# Refining a Two-Helix Minibinder Against Fucose Mutarotase

The target was fucose mutarotase, an enzyme that interconverts the alpha and beta forms of the sugar L-fucose. The sequence used may be one domain of it.

Target sequence: MVVLKGVPALLSPELLYALARMGHGDEIVLADANFPTSSVCHCGPVEIRADGLGIPKLLEAVLKLLPLDSPAVVMKLVPSDQERGLRTTVWEDYEFLLLQAGYTSTLAKIERFQFYERAKKAFAVVATGEPELYGSIILRKGTIALGSQFEPWCRLL

The site lay mostly on one target helix, whose exposed residues included T89, E92, D93, E95, F96, L99 and Q100. Beside it were W153, on another helix, and loop residues R87, G102 to T106, and L157. The surface therefore combined an acidic stretch (E92, D93, E95) with a greasy one (F96, L99, W153, L157) and a polar loop.

The binder was a 66-residue minibinder made of two helices joined by a loop.

Starting binder sequence: NSEISRQIEKAIRQVRRYIARMRRLMKRLAKRPGDPKARRYIRAIRRWLKESNAMLAKLLKLRDSQ

In the starting model, the binder's L25, M22, A44, I45 and W48 covered the target's F96 and L99, while its R28, R32 and K37 formed salt bridges with the acidic residues. Y18 and R21 reached the loop around T104, and M55 lay against W153 and L157.

Both the structures and the effects on binding described here were computed by modelling interfaces and ranking them; nothing was measured. Each step below tested one substitution on the parent, meaning the best design so far. A substitution was carried forward only if the new design ranked higher than its parent.

## Step 1: K31W

K31W, near the end of the binder's first helix, was predicted to be tolerated, ranking level with the parent, which stayed as it was. K31 had made only marginal contact with the target's R87, and W31 made no lasting contact at all. Since K31 and R87 are both positively charged, there was probably little favorable interaction to lose.

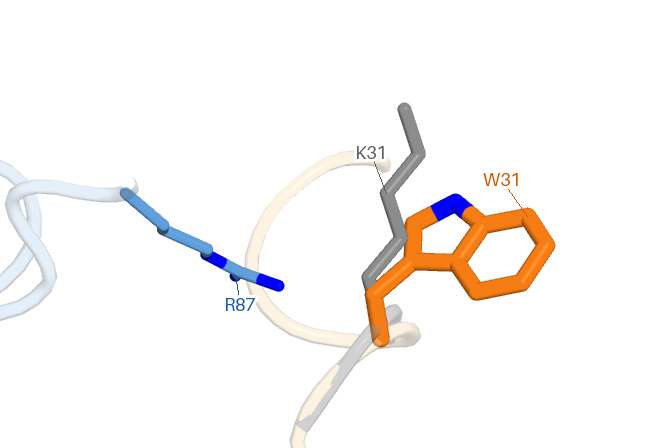
Close-up of K31W near the target's R87, with the old side chain in gray, the new one in orange and the target in blue. In every panel, a dashed line is a polar contact in that particular model; only those that persist from model to model count as bonds in the text.

## Step 2: E51K

E51K, on the second helix, ranked higher than the starting design and became the new parent. Neither E51 nor K51 touched the target, so the gain did not come from a direct contact. Elsewhere, the binder's Y41 gained a hydrogen bond to the target's D93, while R32 no longer lay against T89. Swapping a negative charge for a positive one may suit a binder facing an acidic patch, but the contacts do not establish this.

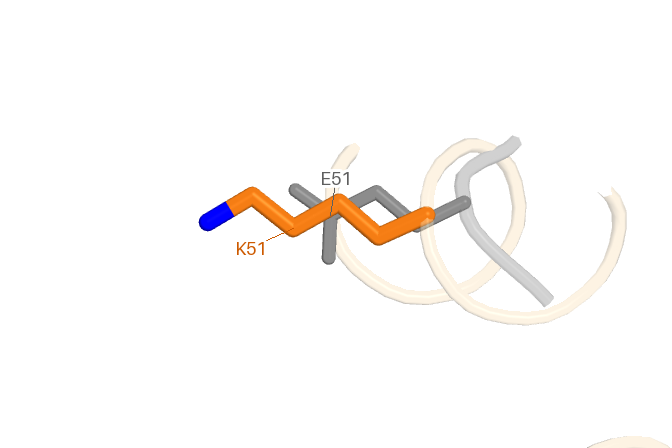
Close-up of E51K, with no target residue close enough to be drawn.

## Step 3: R28M

With R28M, on the first helix, the modelled interface deteriorated, and the E51K parent was kept. R28 had formed a salt bridge with the target's E95; M28 rested against E92 instead. R32 gained contacts with T89 and D93, but Y18 lost its hydrogen bond to the backbone of L99 and Y41 lost its bond to D93. A likely reason is that methionine, being uncharged, cannot replace arginine's attraction to an acidic neighbor.

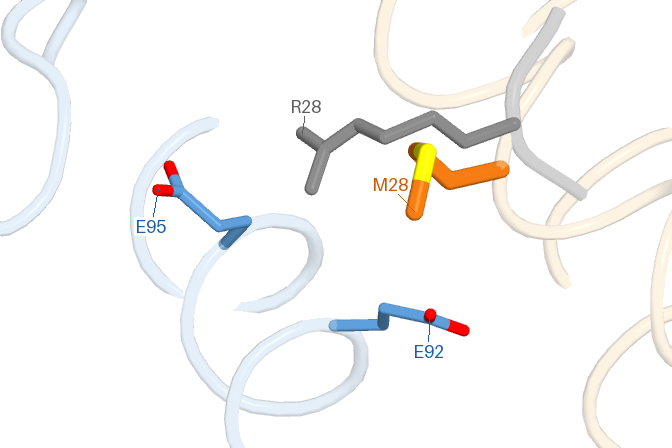
Close-up of R28M beside the target's E92 and E95.

## Step 4: R47E

R47E, on the second helix, was predicted to be harmless, with no clear change in rank, so the parent stood. This position did not touch the target with either side chain. The only difference noted was that R32 again lay against T89. Reversing a charge here appeared to matter little, probably because the residue sits away from the contact surface.

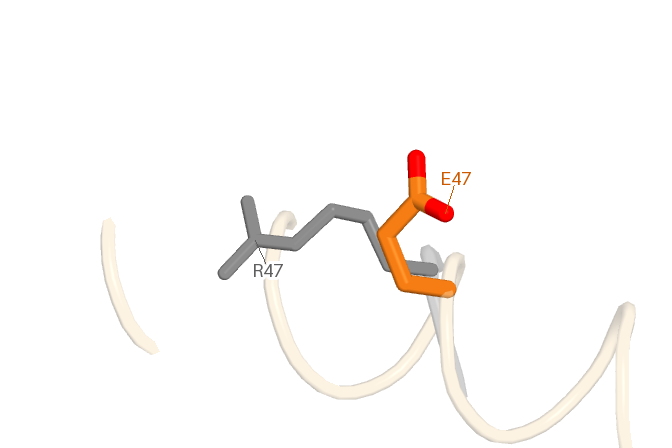
Close-up of R47E, with no target residue close enough to be drawn.

## Step 5: R17L

R17L, on the first helix, ranked about level with the parent and was not carried forward. Both R17 and L17 lay against the target's T104. The contact survived the loss of a positive charge, which suggests that charge was not essential at this spot.

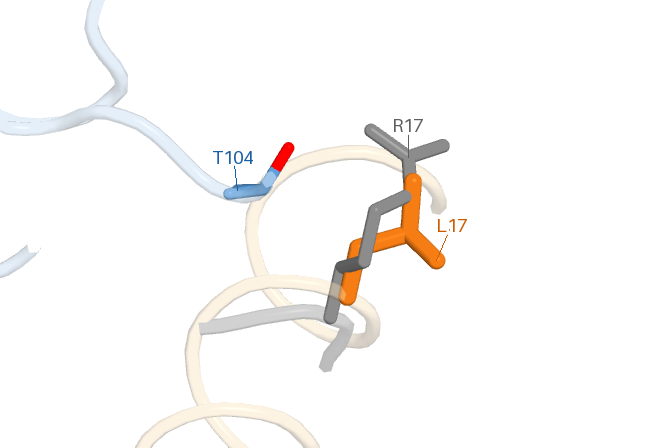
Close-up of R17L beside the target's T104.

## Step 6: R28K

R28K returned to the position tested in step 3, and this time the substitution was predicted to be tolerated: the rank barely moved and the parent remained. K28 kept the salt bridge with the target's E95 and also lay against E92. R32 regained contact with T89 and a salt bridge with D93, while Y41 lost its hydrogen bond to D93. Lysine is positively charged like arginine, which plausibly explains why it could stand in where methionine could not.

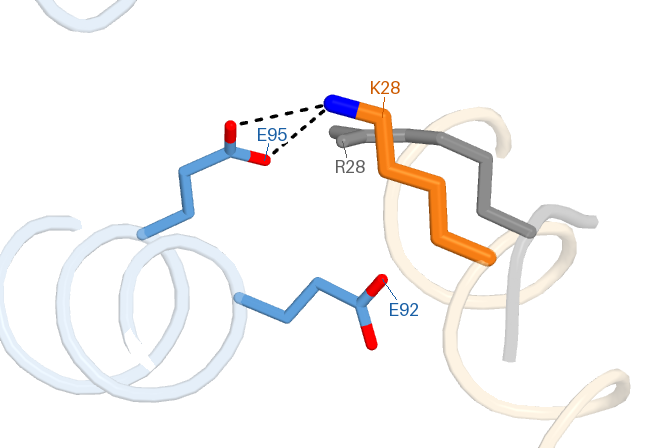
Close-up of R28K beside the target's E92 and E95.

## Step 7: R21N

R21N, on the first helix, was predicted to be advantageous, and it joined E51K in the new parent. R21 had bonded to the backbone of the target's T104 and lain against T104 and T106. The much shorter N21 kept the hydrogen bond and the contact with T106, but gave up the packing on T104. A compact polar side chain may simply suit this loop better than a long charged one, although the contact list alone does not show why fewer contacts ranked higher.

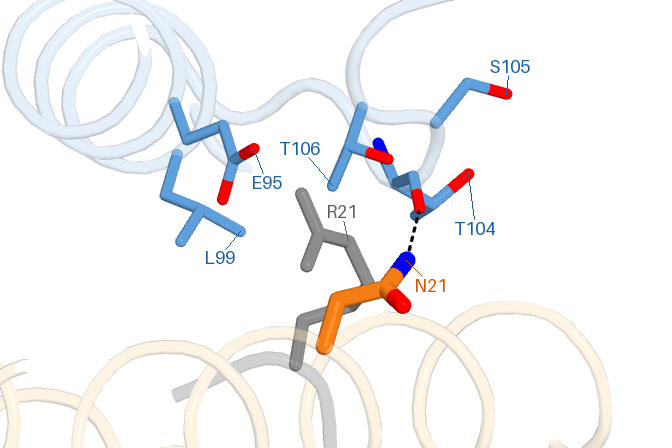
Close-up of R21N among the target's E95, L99, T104, S105 and T106.

## Step 8: Q7E

Q7E, early in the first helix, left the predicted ranking essentially unchanged, and the parent was retained. Neither side chain reached the target. A new negative charge so far from the contacts would be expected to have little influence.

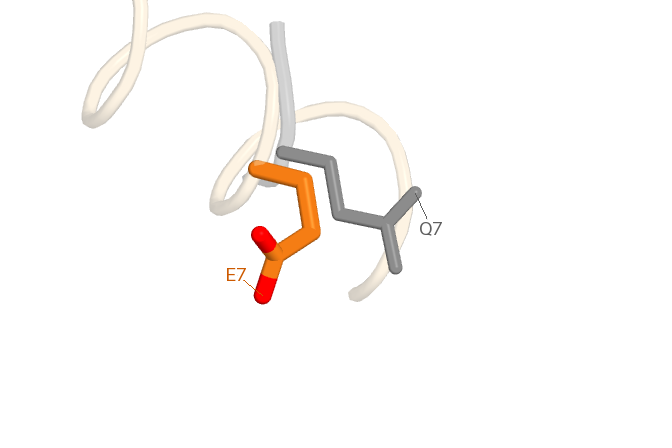
Close-up of Q7E, with no target residue close enough to be drawn.

## Step 9: Q14E

Q14E, also on the first helix, was predicted to be harmless but no improvement, so the parent went on unaltered. Q14 had only grazed the target's T104, whereas E14 formed a hydrogen bond to it. The extra bond did not lift the rank, a reminder that one added polar contact at the rim need not translate into stronger predicted binding.

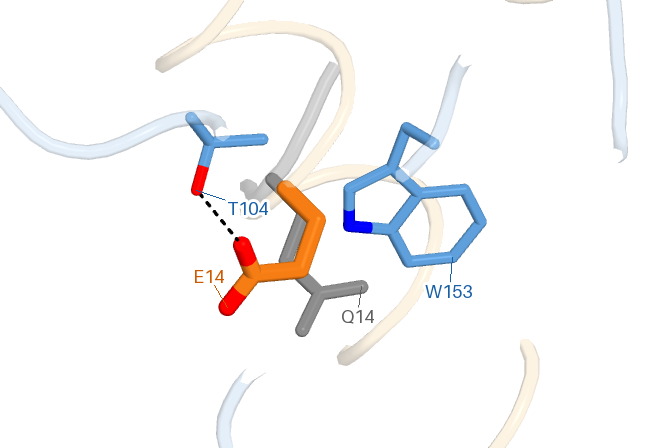
Close-up of Q14E near the target's T104 and W153.

## Step 10: M55I

M55I, on the second helix, ranked lower than the parent and was dropped. M55 had lain against the target's L157; I55 held no steady contact. Both side chains are greasy, so polarity is not the issue. The likelier explanation is shape, since isoleucine is shorter and branched and may not reach as far as methionine.

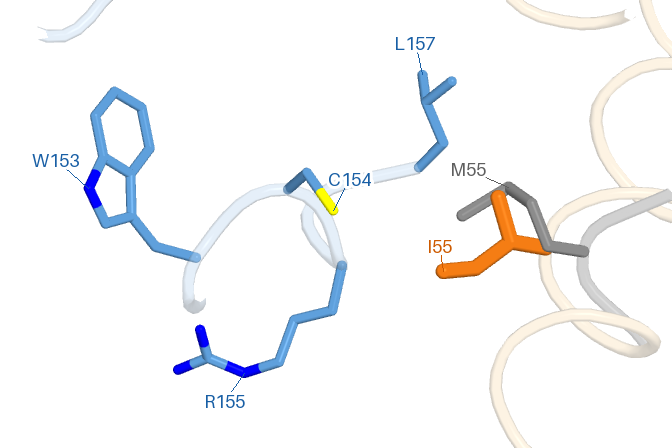
Close-up of M55I near the target's W153, C154, R155 and L157.

## Step 11: S65A

S65A, close to the binder's C-terminal end, was predicted to be tolerated, with no meaningful shift in rank, and the parent was kept. Neither serine nor alanine met the target here. Removing one small hydroxyl group away from the interface gave the model little to respond to.

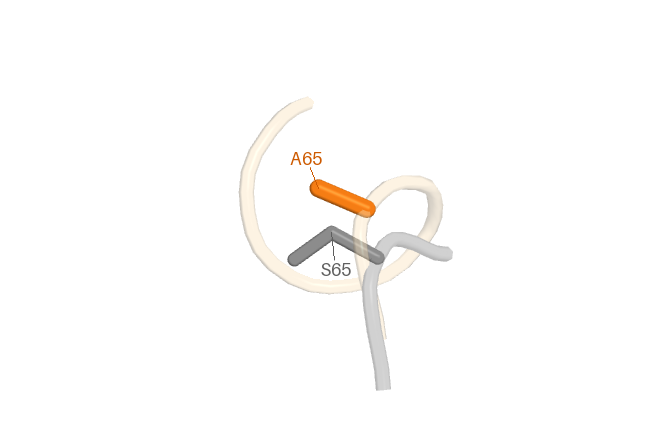
Close-up of S65A, with no target residue close enough to be drawn.

## Step 12: R28Y

R28Y was the third substitution at this position, and the modelled interface deteriorated, leaving the parent in place. The salt bridge between R28 and the target's E95 disappeared, and Y28 lay against E92 instead. Tyrosine is polar and can fill space, but it carries no positive charge, which fits the pattern seen with methionine and lysine.

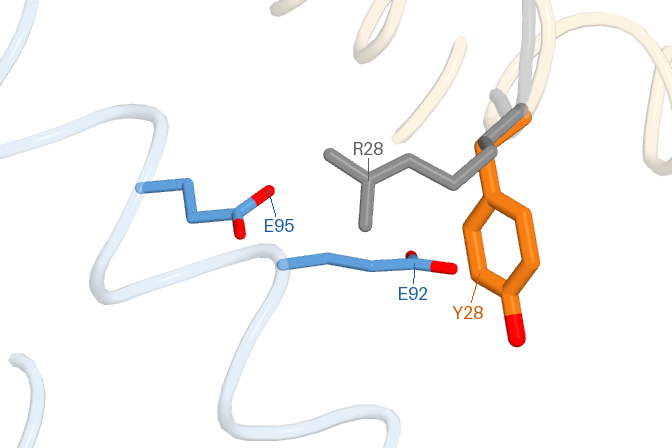
Close-up of R28Y beside the target's E92 and E95.

## Step 13: K58E

K58E, on the second helix, ranked level with the parent, which was not replaced. Neither K58 nor E58 made steady contact with the target. As at position 47, reversing the charge outside the contact surface had no clear predicted effect.

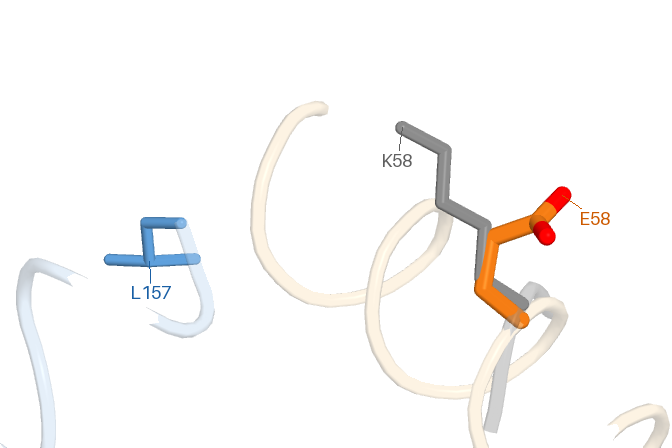
Close-up of K58E, with the target's L157 nearby.

## Step 14: A30Q

A30Q, on the first helix, was predicted to be harmless, and the parent again stood. Position 30 had no contact with the target before or after. The neighboring L29 lost its packing on E92, yet the rank held, which suggests that this contact contributed little by itself.

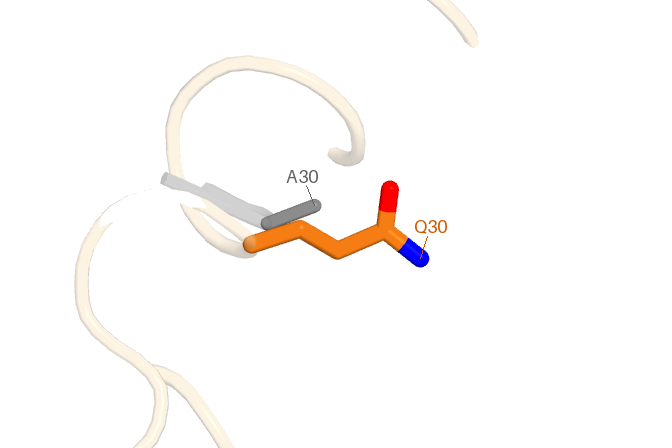
Close-up of A30Q, with no target residue close enough to be drawn.

## Step 15: R28F

R28F was predicted to be damaging, so R28 stayed in the parent. The salt bridge with the target's E95 was lost, and F28 made only a fleeting contact with E92. Elsewhere, Q14 came to rest against W153, without rescuing the design. A greasy aromatic ring offers no charge to an acidic neighbor, the same probable weakness as with the other uncharged side chains tried here.

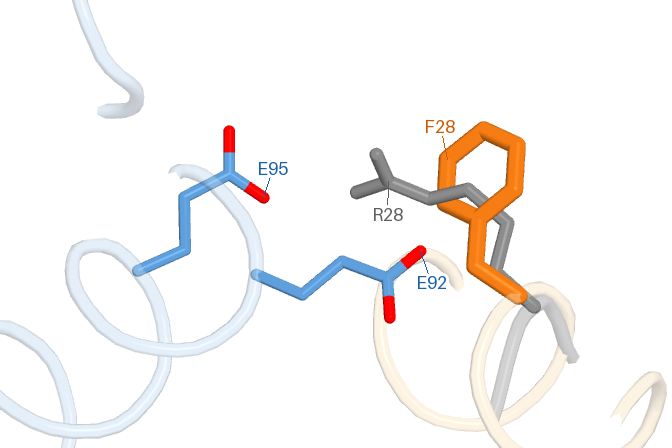
Close-up of R28F beside the target's E92 and E95.

## Step 16: L25Y

L25Y, in the middle of the first helix, ranked far below the parent and was rejected. L25 had packed against the target's E92, E95, F96 and L99. Y25 kept the last three and gained a hydrogen bond to the backbone of E92, but the whole binder shifted in the model. N21 lost its hydrogen bond to T104, R17 and Y18 came away from the same residue, and the binder's D35 ended up near E92, where two negative charges would repel. The bulkier, more polar tyrosine probably could not take leucine's place without disturbing the fit.

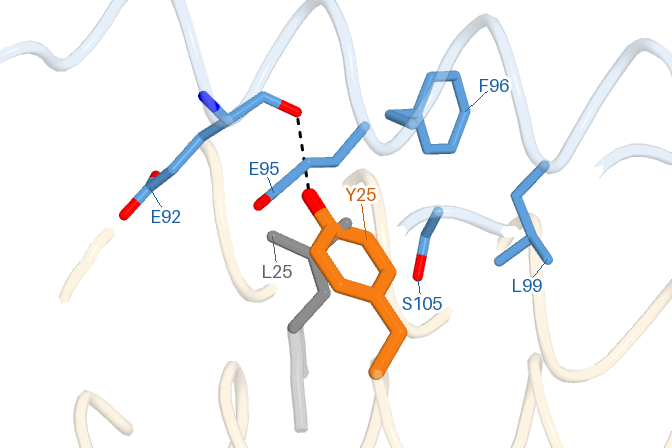
Close-up of L25Y among the target's E92, E95, F96, L99 and S105.

## Step 17: L25K

L25K tested the same position with a charged side chain, and it was predicted to be severely damaging; the parent was kept. K25 formed a salt bridge with the target's E95 but lost leucine's packing on E92, F96 and L99. The binder shifted again, and contacts made by R17, L29 and Y41 were lost. Even a well-matched charge seemed unable to make up for the missing greasy contact.

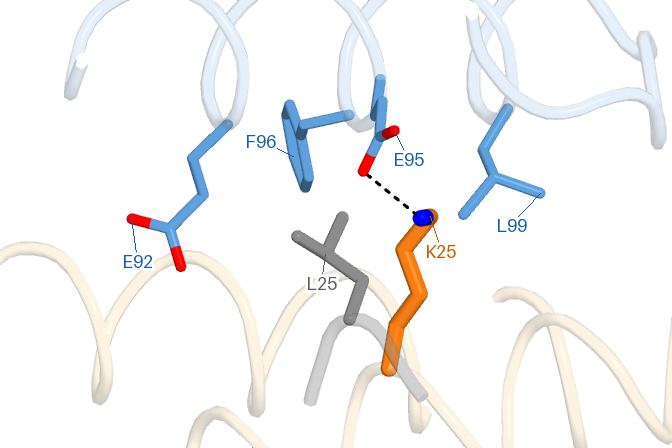
Close-up of L25K among the target's E92, E95, F96 and L99.

## Step 18: Y41W

With Y41W, on the second helix, the modelled interface deteriorated sharply, and the parent remained. Y41 had bonded to the target's D93 while lying against D93 and F96. W41 kept the packing but not the hydrogen bond; R32 gained a salt bridge with D93, and L29 lost contact with E92. Losing that bond is unlikely to be the whole story, because R28K lost it too without dropping in rank. Tryptophan's greater bulk may also fit poorly here.

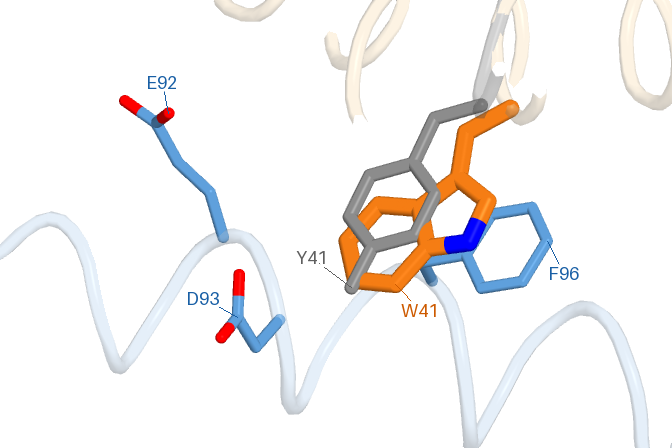
Close-up of Y41W beside the target's E92, D93 and F96.

## Step 19: R17K

R17K was predicted to be tolerated, ranking about the same as the parent, so it was not adopted. K17 still lay against the target's T104 and added a hydrogen bond to S105. Together with R17L, this suggests a forgiving position, where neither the charge nor an extra bond changed the predicted outcome much.

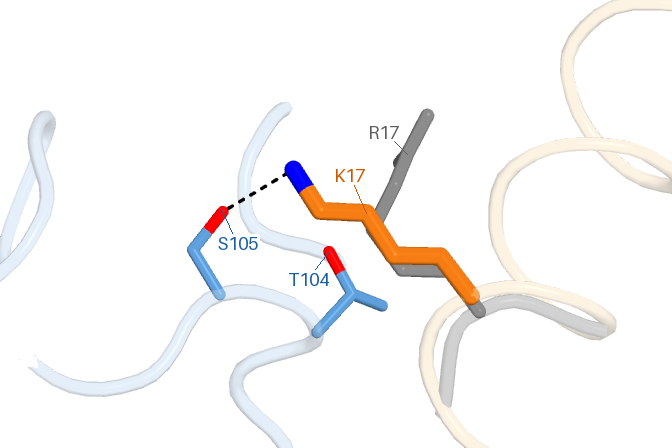
Close-up of R17K beside the target's T104 and S105.

## The final design

The best design overall was the parent set at step 7: the starting binder with E51K and R21N. It ranked higher than the starting design, and its interface was modelled with confidence, though whether it truly binds remains unknown.

Final binder sequence: NSEISRQIEKAIRQVRRYIANMRRLMKRLAKRPGDPKARRYIRAIRRWLKKSNAMLAKLLKLRDSQ

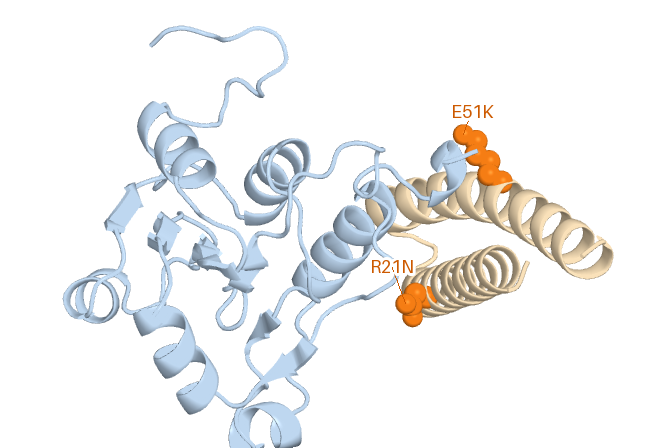
The whole final complex, with the target in pale blue, the binder in pale orange and the side chains that differ from the start shown as orange spheres.

## What this target wants from a binder

The predictions favor a greasy center framed by positive charge. Position 25 is the clearest case: leucine packed against E92, E95, F96 and L99, and both tyrosine and lysine ranked far lower. A nonpolar side chain of leucine's size is the safest choice there. M22, A44, I45 and W48 complete the greasy surface over F96 and L99, but they were never varied, so their importance is inferred from contacts alone.

Position 28 favors a positive charge facing E95. Arginine and lysine ranked alike, while methionine, tyrosine and phenylalanine all ranked lower. K37 and R32 also face acidic residues, though neither was tested. At position 41, tyrosine is favored over tryptophan beside D93 and F96, and at position 55, methionine is favored over isoleucine near L157.

Near the T104 loop, position 21 favors a short polar asparagine over arginine, while position 17 accepted arginine, leucine or lysine. Lysine was also favored over glutamate at position 51, for reasons the contacts leave open. Most other changes away from the interface made no clear difference.

What to avoid, then, is polarity or extra bulk at position 25, loss of positive charge at position 28, and the assumption that a new hydrogen bond or salt bridge will repay the loss of a well-packed side chain.